Designing a nanobody against Putative L-fuculose phosphate aldolase from Streptomyces

Target, Putative L-fuculose phosphate aldolase (the sequence may be one domain of it): MSGPRPSKEFPLHTAFYQRDAEARAVVHLHSRQATGASCLEPWSDKSALPPLTPYFVMRVGQTPLLPYAPPGDREQAERMRALPFPFRAALLQNHGPVVTGTSVRAAVETVVELEETAALLLALGSSAARLLTAEEARELARRYESPWGD
Starting design, a nanobody numbered sequentially from its first residue: QVQLQESGGGLVQPGGSLRLSCAASGFTVSTYLMGWFRQAPGKEREFVAASIPANDVTNYADSVKGRFTISTDNAKNTVYLQMNSLNSGDTAVYYCAASRSQIARPRNPERYDYWGQGTQVTVSS

Structure prediction before any mutation:
Amino acid sequence: MSGPRPSKEFPLHTAFYQRDAEARAVVHLHSRQATGASCLEPWSDKSALPPLTPYFVMRVGQTPLLPYAPPGDREQAERMRALPFPFRAALLQNHGPVVTGTSVRAAVETVVELEETAALLLALGSSAARLLTAEEARELARRYESPWGD
Amino acid sequence: QVQLQESGGGLVQPGGSLRLSCAASGFTVSTYLMGWFRQAPGKEREFVAASIPANDVTNYADSVKGRFTISTDNAKNTVYLQMNSLNSGDTAVYYCAASRSQIARPRNPERYDYWGQGTQVTVSS
Repeated sequence: MSGPRPSKEFPLHTAFYQRDAEARAVVHLHSRQATGASCLEPWSDKSALPPLTPYFVMRVGQTPLLPYAPPGDREQAERMRALPFPFRAALLQNHGPVVTGTSVRAAVETVVELEETAALLLALGSSAARLLTAEEARELARRYESPWGD
Repeated sequence: QVQLQESGGGLVQPGGSLRLSCAASGFTVSTYLMGWFRQAPGKEREFVAASIPANDVTNYADSVKGRFTISTDNAKNTVYLQMNSLNSGDTAVYYCAASRSQIARPRNPERYDYWGQGTQVTVSS
């Protein structure tokens, strides 16, 4: 989907469209809880957030943390474009989420679920929480065609 | 009672390889966050590698990526650190650590609940 290029986040928007031929929208919001999570060490190299709920895996999928850069940085956008695994959402360190979808509605729903997952993570803190296993996450990702794994 | 026992340290020449083992008792490694840290004399303990086996997640310090591999043997309840292409900067006491929380941040040593006693790795020509 092409349209006007109105913001300083344009390089990240372009990078998402270059990665995903099905992408029709890119959304960046100042989501408080997701921004908070972006200030933390990522859970893994592929996802800042762990698979706490089936809805995170189904509706968002793995969500890489991009190291801090000033808004509009082309190098950050190129690093995101070049990541060798699938994702529809990323966290910008100290900044917040950027999300793609097949429509604006789908992208917004993804941002909402991302925010809810971040809120759960922050509320749990260092608690001994059970996560969905790799097998459980892969099954959900396959069934719902969400990005998880390689 | 939780216990972690490291083994496999020793003296090795630059470019050589060594495999460290961490035998765990009192818990199941596949349900924990397992980590390897190291400390050289006069330096702070630093992160080396971590695994969340139930999620197939591994994390590595930049200084060891491509050279070190963390793995688990669930039947033996043991975690390994395969160290290849060793250099003098790898000389340190290596510690195995475990966290009850799979959402713990693997690079922060304060997030680990249990620690082994360490095994010395010395790389010298």

Everything below, structures and binding outcomes alike, is computed: the outcomes come from scoring the interfaces of predicted structures, and nothing here is a laboratory measurement.

1. The first design makes one edit, N55F, in CDR2 of the binder. Asn55 lies against the target's Trp43, and its side chain hydrogen-bonds to the backbone of the target's Leu132. The edit is predicted to be strongly deleterious, so the starting design remains the incumbent. Phe55 has no reliably modelled position, so its contacts can't be read. A likely factor is that Phe has no polar group to replace the amide's hydrogen bond.

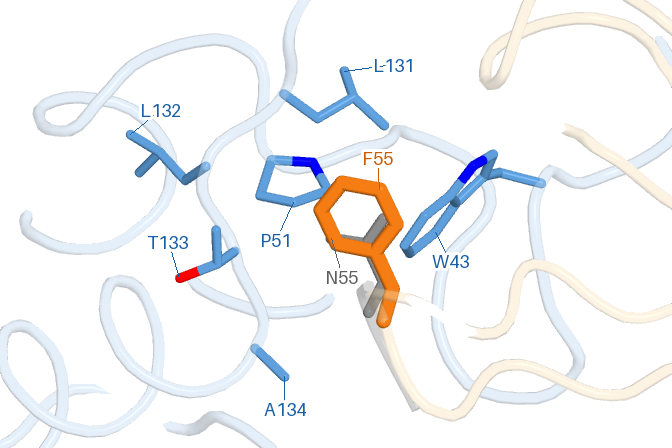
Close-up of N55F, with the old side chain in gray, the new one in orange and target residues, including Trp43 and Leu132, in blue. The close-ups each come from a single predicted structure, whose polar contacts are dashed; the text follows the consensus of the predictions, so the two can differ.

2. Next comes P106L, in CDR3. In the incumbent, Pro106 rests against the target's Glu41. Computed binding hardly moves: the edit is predicted to be neutral and isn't carried forward. Leu106 only grazes Glu41 and Trp43. Elsewhere, the binder's Ser101 gains a hydrogen bond to the backbone of Ser126, while Gln102 loses one to the backbone of Leu131. These small gains and losses may roughly cancel.

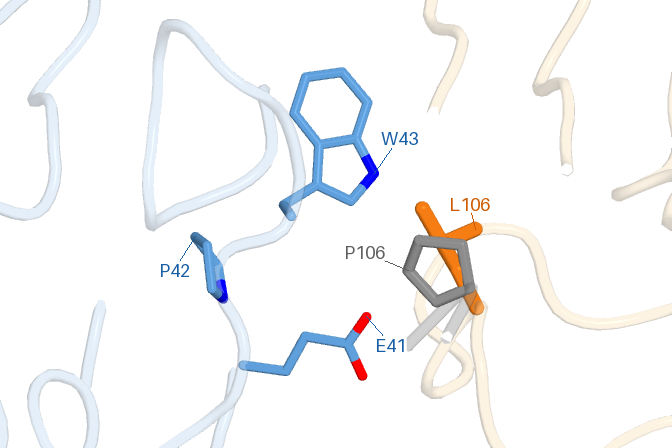
Close-up of P106L beside the target's Glu41, Pro42 and Trp43.

3. This design carries V57T, in CDR2. Val57 sits against Trp43 and Ser44 of the target. The edit is predicted to be deleterious, and the incumbent stays. Thr57 keeps both neighbors, and the binder's Asn55 even picks up contact with Leu131, so the contact list doesn't explain the drop. One possibility is that Thr's hydroxyl is less at home than a methyl group beside the aromatic Trp43.

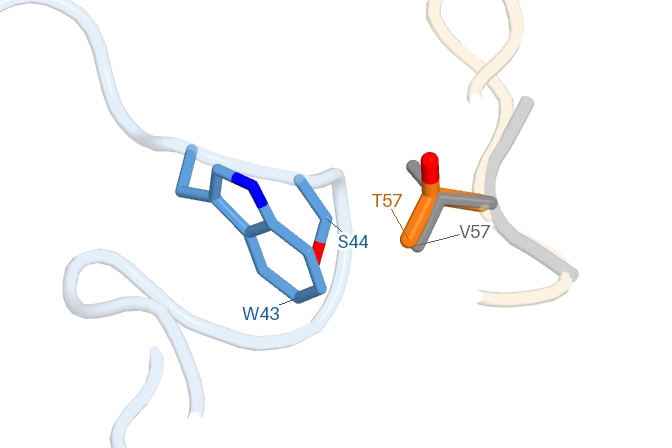
Close-up of V57T beside the target's Trp43 and Ser44.

4. Three edits arrive together: A54T in CDR2, and R100K and I103L in CDR3. Ala54 shares a backbone-to-backbone hydrogen bond with the target's Ala134, Arg100 skims Ala128, and Ile103 fills a greasy patch made by Pro50, Leu121, Leu124, Ala129 and Leu131. The set is predicted to be neutral, so the incumbent is unchanged. Thr54 keeps the backbone bond, Lys100 still skims Ala128, and Leu103 loses only Leu121. All three swaps are conservative, which fits the flat result, though opposing effects could be hidden within the set.

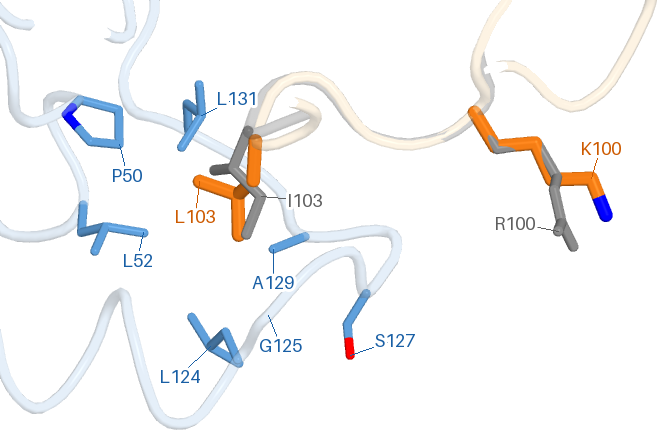
Close-up of I103L and R100K, with target residues including Pro50, Leu124, Ala129 and Leu131.

5. Here the edits are I52V, I103V and R107I. Ile52 leans on Trp43, and Ile103 fills the patch described above. Arg107 contacts Glu41 three ways: a hydrogen bond from its own backbone, side-chain packing and a salt bridge. Together the edits are predicted to diminish binding by a large margin, and the incumbent holds. Val52 now just brushes Trp43, Val103 no longer reaches Leu121 or Leu124, and Ile107 touches Glu41 without a salt bridge. Smaller side chains and a lost charge pair plausibly contribute, but the design can't divide the blame.

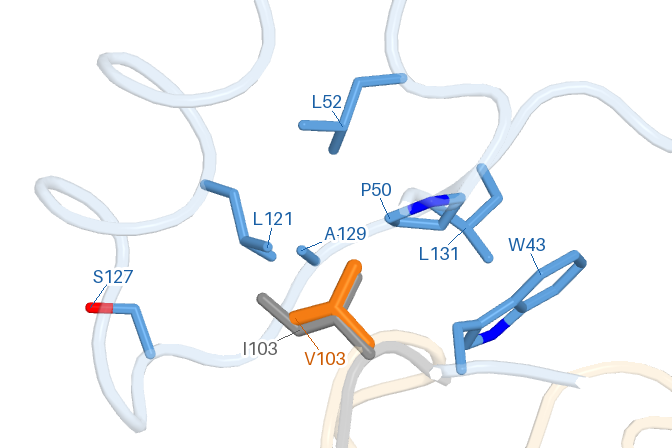
Close-up of I103V, with target residues including Pro50, Leu121, Ala129 and Leu131.

6. Another trio follows: D56E and T58K in CDR2, and R105Q in CDR3. Asp56 rests on Ala134 and forms a salt bridge with the target's Arg138, Thr58 comes close to Asp45 with little real contact, and Arg105 lies along Leu40 and Glu41. This combination is predicted to be beneficial and becomes the incumbent. Glu56 keeps the salt bridge, Lys58 still has only a light touch on Asp45, and Gln105 keeps Glu41 but not Leu40. Lys58 does place a positive charge near a negative one, which may help, but no single edit can be credited.

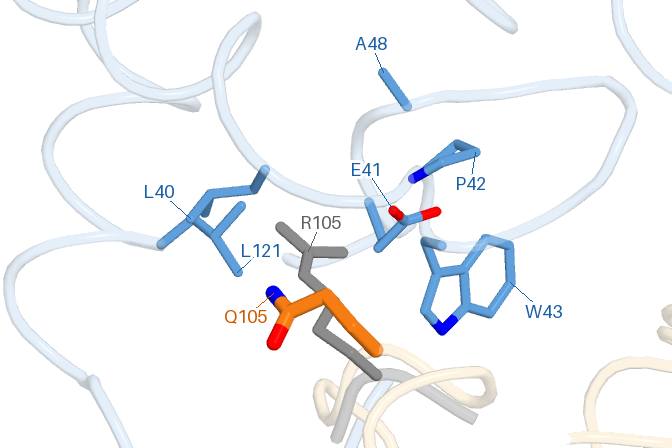
Close-up of R105Q, with target residues including Leu40, Glu41 and Trp43.

7. On the new incumbent, position 55 changes again, this time by N55L. Asn55 still touches Trp43 and hydrogen-bonds to the backbone of Leu132. The edit is predicted to be deleterious, and the incumbent stays. Leu55 gathers more greasy contact, with Trp43, Leu131 and Thr133, but the hydrogen bond is gone. The likely reading is that the extra packing doesn't repay the lost polar contact.

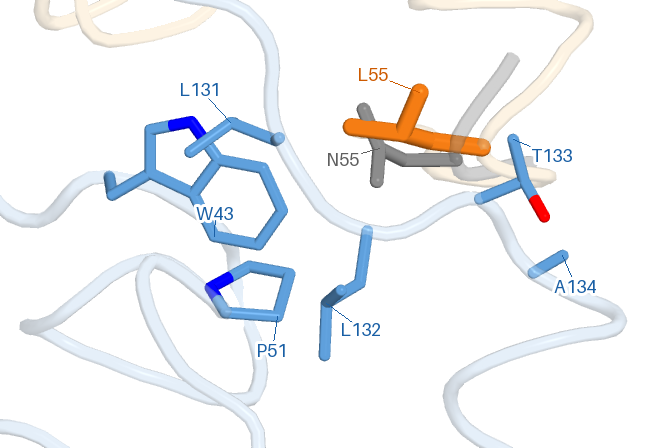
Close-up of N55L, with target residues including Trp43, Leu131, Leu132 and Thr133.

8. This design combines E56L, S101D and R107I. Glu56 holds its salt bridge with Arg138, Ser101 hydrogen-bonds to the backbone of Ser127, and Arg107 is now modelled in a salt bridge with Asp45. Computed binding goes down plainly, so nothing is carried forward. Leu56 still covers Ala134 but can't pair with Arg138, Asp101 sits on Ala128 without the hydrogen bond, and Ile107 merely touches Glu41. Two lost charge pairs probably matter, though the edits weren't separated.

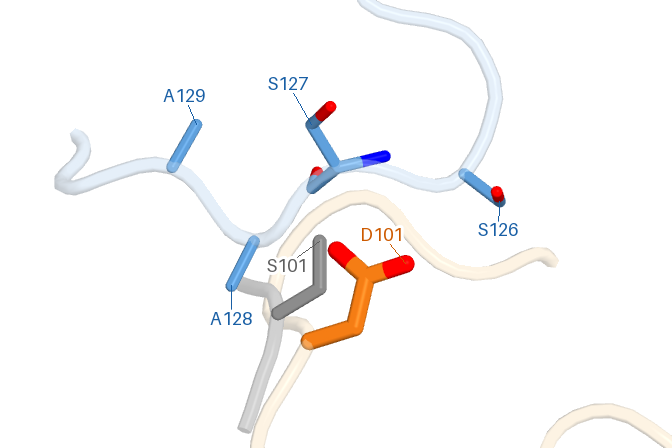
Close-up of S101D, with target residues Ser126, Ser127, Ala128 and Ala129.

9. A single edit, I52A, trims a CDR2 side chain. Ile52 leans on the target's Trp43. The outcome is predicted to be neutral, and the incumbent is kept. Ala52 makes no lasting contact with the target, so Ile52's packing on Trp43 appears to contribute little to the computed binding.

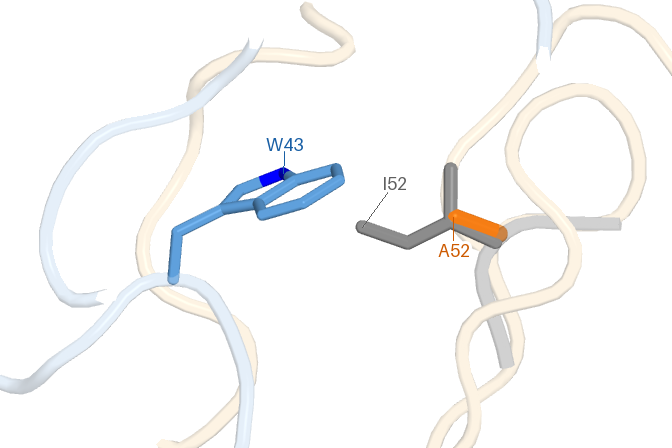
Close-up of I52A beside the target's Trp43.

10. N59Q, R100W and I103F come as a set. Asn59, in CDR2, hydrogen-bonds to the backbones of Trp43 and Asp45. In CDR3, Arg100 skims Ala128, and Ile103 occupies its patch of Pro50, Leu121, Leu124, Ala129 and Leu131. The set is predicted to be severely deleterious, and the incumbent remains. None of the three new side chains has a trustworthy modelled position, so the contacts can't say why. Two bulky aromatics may simply be too large for their sites.

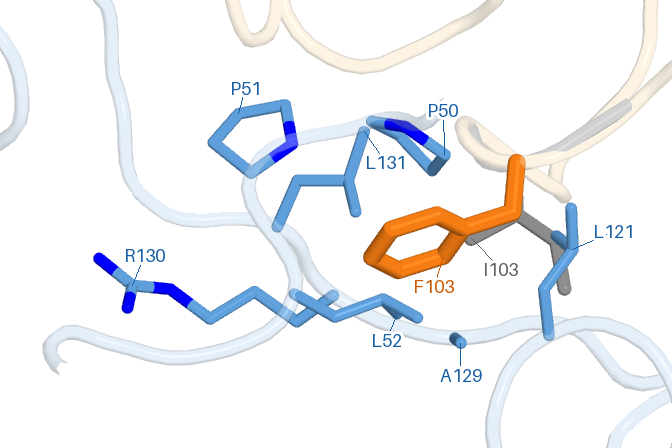
Close-up of I103F, laid onto the earlier design's pose, with target residues including Pro50, Leu121, Ala129 and Leu131.

11. The next three edits are A54S, V57F and I103E. Ala54 has its backbone pairing with Ala134, Val57 rests on Trp43 and Ser44, and Ile103 sits in the patch. Computed binding falls sharply, leaving the incumbent in place. Again, no new residue is placed with confidence. A negative charge at 103, among mostly nonpolar neighbors, is a reasonable suspect, but this design doesn't isolate it.

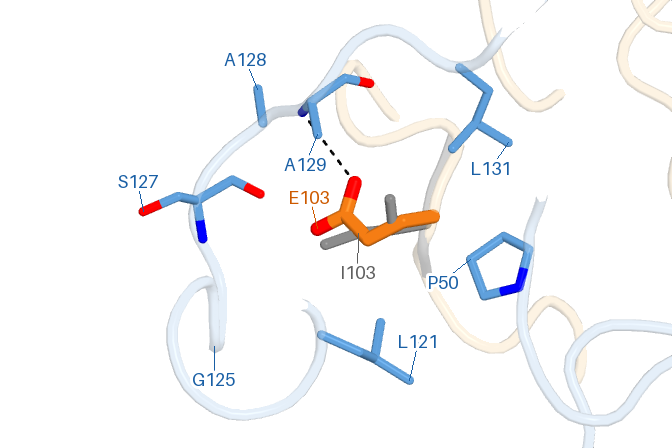
Close-up of I103E, with target residues including Pro50, Leu121, Ser127 and Leu131.

12. P106H revisits the CDR3 position beside Trp43, where Pro106 currently packs. This edit is predicted to boost binding, and the design becomes the incumbent. His106 itself has only slight contact with Glu41 and Pro42. Around it, Ser101 gains a hydrogen bond to the backbone of Ser126, Gln105 gains one to the backbone of Glu41, and Arg107 regains its salt bridge with Glu41. Some contacts vanish too, including Gln102's hydrogen bond to the backbone of Leu131. Any benefit is therefore probably indirect, through neighboring residues.

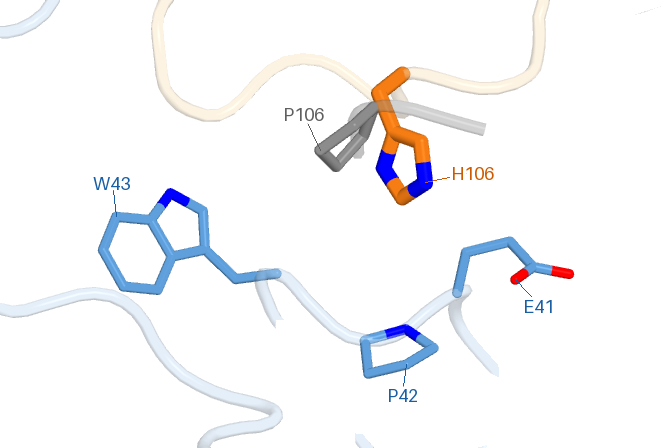
Close-up of P106H beside the target's Glu41, Pro42 and Trp43.

13. Now N55M is tried on the updated incumbent, where Asn55 keeps its contact with Trp43 and its hydrogen bond to the backbone of Leu132. The edit is predicted to be strongly deleterious, and the incumbent stays. Met55 spreads over Trp43, Pro51 and Leu131, while Ile52 and Val57 both lose Trp43. Like the other nonpolar residues tried here, Met can't replace the amide's hydrogen bond, which likely counts against it.

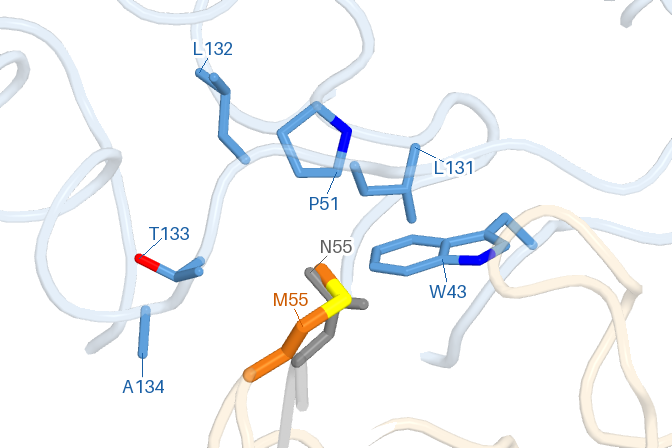
Close-up of N55M, with target residues including Trp43, Pro51, Leu131 and Leu132.

14. V57I adds one carbon to the CDR2 side chain resting on Trp43 and Ser44. It is predicted to be deleterious, so Val57 is retained. Ile57 keeps the same two neighbors, and the contacts offer no explanation. A slightly larger side chain may be a tighter fit, but that is only a guess.

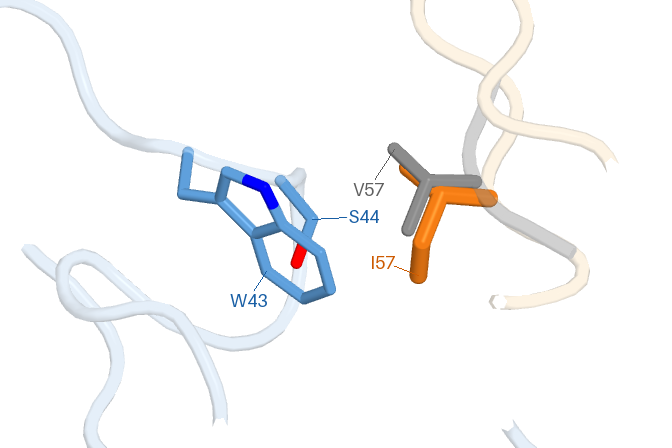
Close-up of V57I beside the target's Trp43 and Ser44.

15. N55L returns, now on the incumbent carrying His106. Asn55 has the same contact with Trp43 and the same hydrogen bond to the backbone of Leu132. The edit is predicted to diminish binding strongly, a larger drop than on the earlier background, and the incumbent is unchanged. Leu55 touches Trp43 and Leu131 but forms no hydrogen bond. Ser101 also loses its bond to the backbone of Ser126. The loss of polar contacts again seems the likeliest reason.

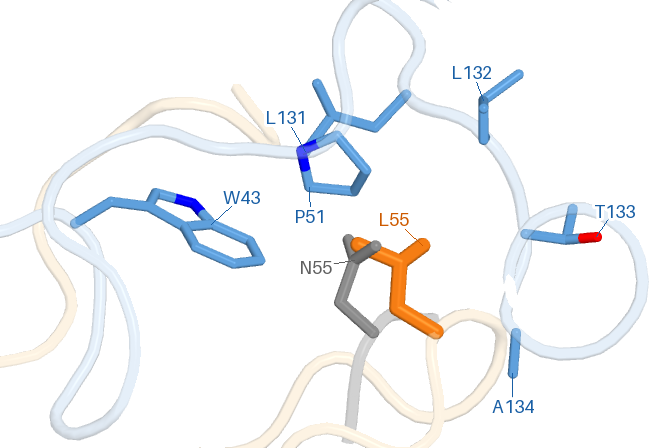
Close-up of N55L on the later background, with target residues including Trp43, Leu131 and Leu132.

16. Three tyrosines go in at once: N59Y, S101Y and I103Y. Asn59 hydrogen-bonds to the backbone of Trp43, Ser101 to the backbones of Ser126 and Ser127, and Ile103 packs against Pro50, Leu121, Leu124 and Leu131. Computed binding drops by a large amount, and the incumbent survives. Oddly, Tyr59 and Tyr103 gain contacts, while Tyr101 keeps its packing but loses its hydrogen bonds. Gln105 and Arg107 also lose contacts with Glu41. The added bulk may disturb the loop, but the separate effects are unknown.

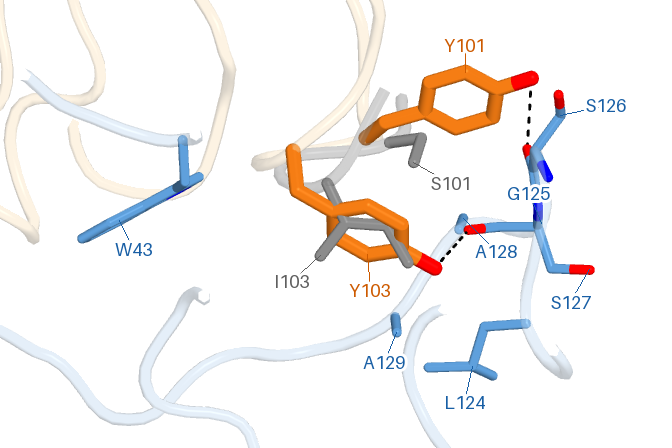
Close-up of I103Y and S101Y, with target residues including Trp43, Leu124, Ser126 and Ser127.

17. I103P tests position 103 alone. Ile103 packs against Pro50, Leu121, Leu124 and Leu131. The edit is predicted to be deleterious, and the incumbent stays. Pro103 touches only Ala129, and the hydrogen bonds from Ser101 to Ser126 and from Gln105 to Glu41 disappear. The smaller, rigid ring probably covers this patch poorly.

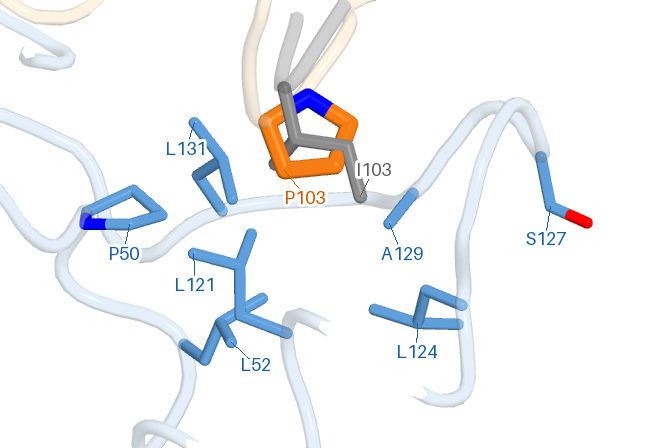
Close-up of I103P, with target residues including Pro50, Leu121, Leu124 and Leu131.

18. I103Q puts a polar side chain at the same position, in place of an Ile that contacts Pro50, Leu121, Leu124 and Leu131. The edit is predicted to be beneficial, and this design becomes the incumbent. Gln103 keeps Pro50 and Leu121, gives up the other two leucines, and hydrogen-bonds to the backbones of Gly125 and Ser127. Those new bonds plausibly outweigh the lost greasy contact.

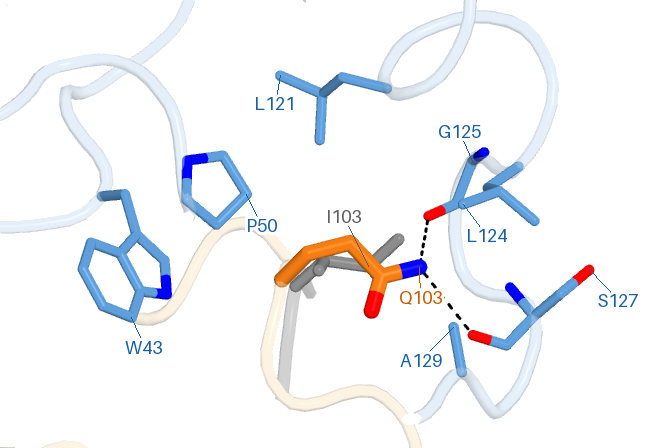
Close-up of I103Q, with target residues including Pro50, Leu121, Gly125 and Ser127.

The best design overall is this last one, with D56E, T58K, R105Q, P106H and I103Q. Its computed binding is far above the starting design's, and its predicted interface is modelled with confidence.

Best design: QVQLQESGGGLVQPGGSLRLSCAASGFTVSTYLMGWFRQAPGKEREFVAASIPANEVKNYADSVKGRFTISTDNAKNTVYLQMNSLNSGDTAVYYCAASRSQQAQHRNPERYDYWGQGTQVTVSS

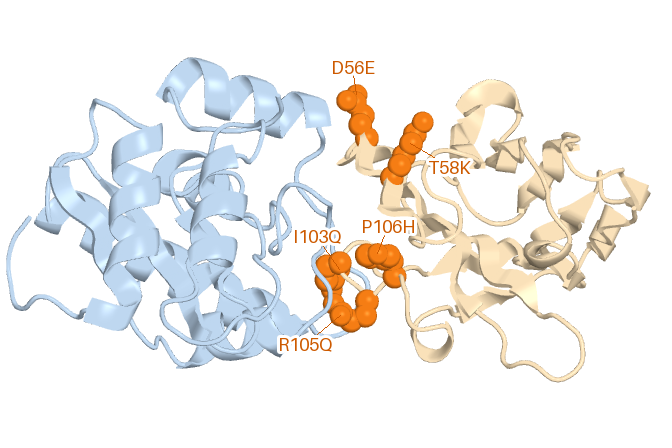
The whole complex, with the target in pale blue, the binder in pale orange and the side chains that differ from the starting design as orange spheres.

What this target wants from a binder, as far as the predictions go:

In CDR2, they favor Asn at 55, touching Trp43 and hydrogen-bonding to the backbone of Leu132. Phe, Leu and Met all do worse there, even when Leu and Met add packing. At 57 they favor Val: Thr and Ile each do worse alone, and Phe appears only in a failing set. Position 56 seems to want an acid facing Arg138; Glu belongs to a favorable set and Leu to an unfavorable one. Position 52 looks tolerant, since Ala is neutral.

In CDR3, position 103 favors a mid-sized side chain that can reach the backbones of Gly125 and Ser127 while still covering Pro50 and Leu121. Gln does this best. Pro is worse alone, while Val, Phe, Tyr and Glu appear only in failing sets, so their own effects remain uncertain. Position 106 takes Leu without change and gains from His. Keeping Ser at 101 and Arg at 107, near Glu41, is the cautious choice, because every set that replaces either one does worse.

The broad lesson is to avoid trading a hydrogen bond to the target's backbone for extra greasy surface, and to be wary of bulky aromatics in these loops. More contacts didn't reliably mean better predicted binding.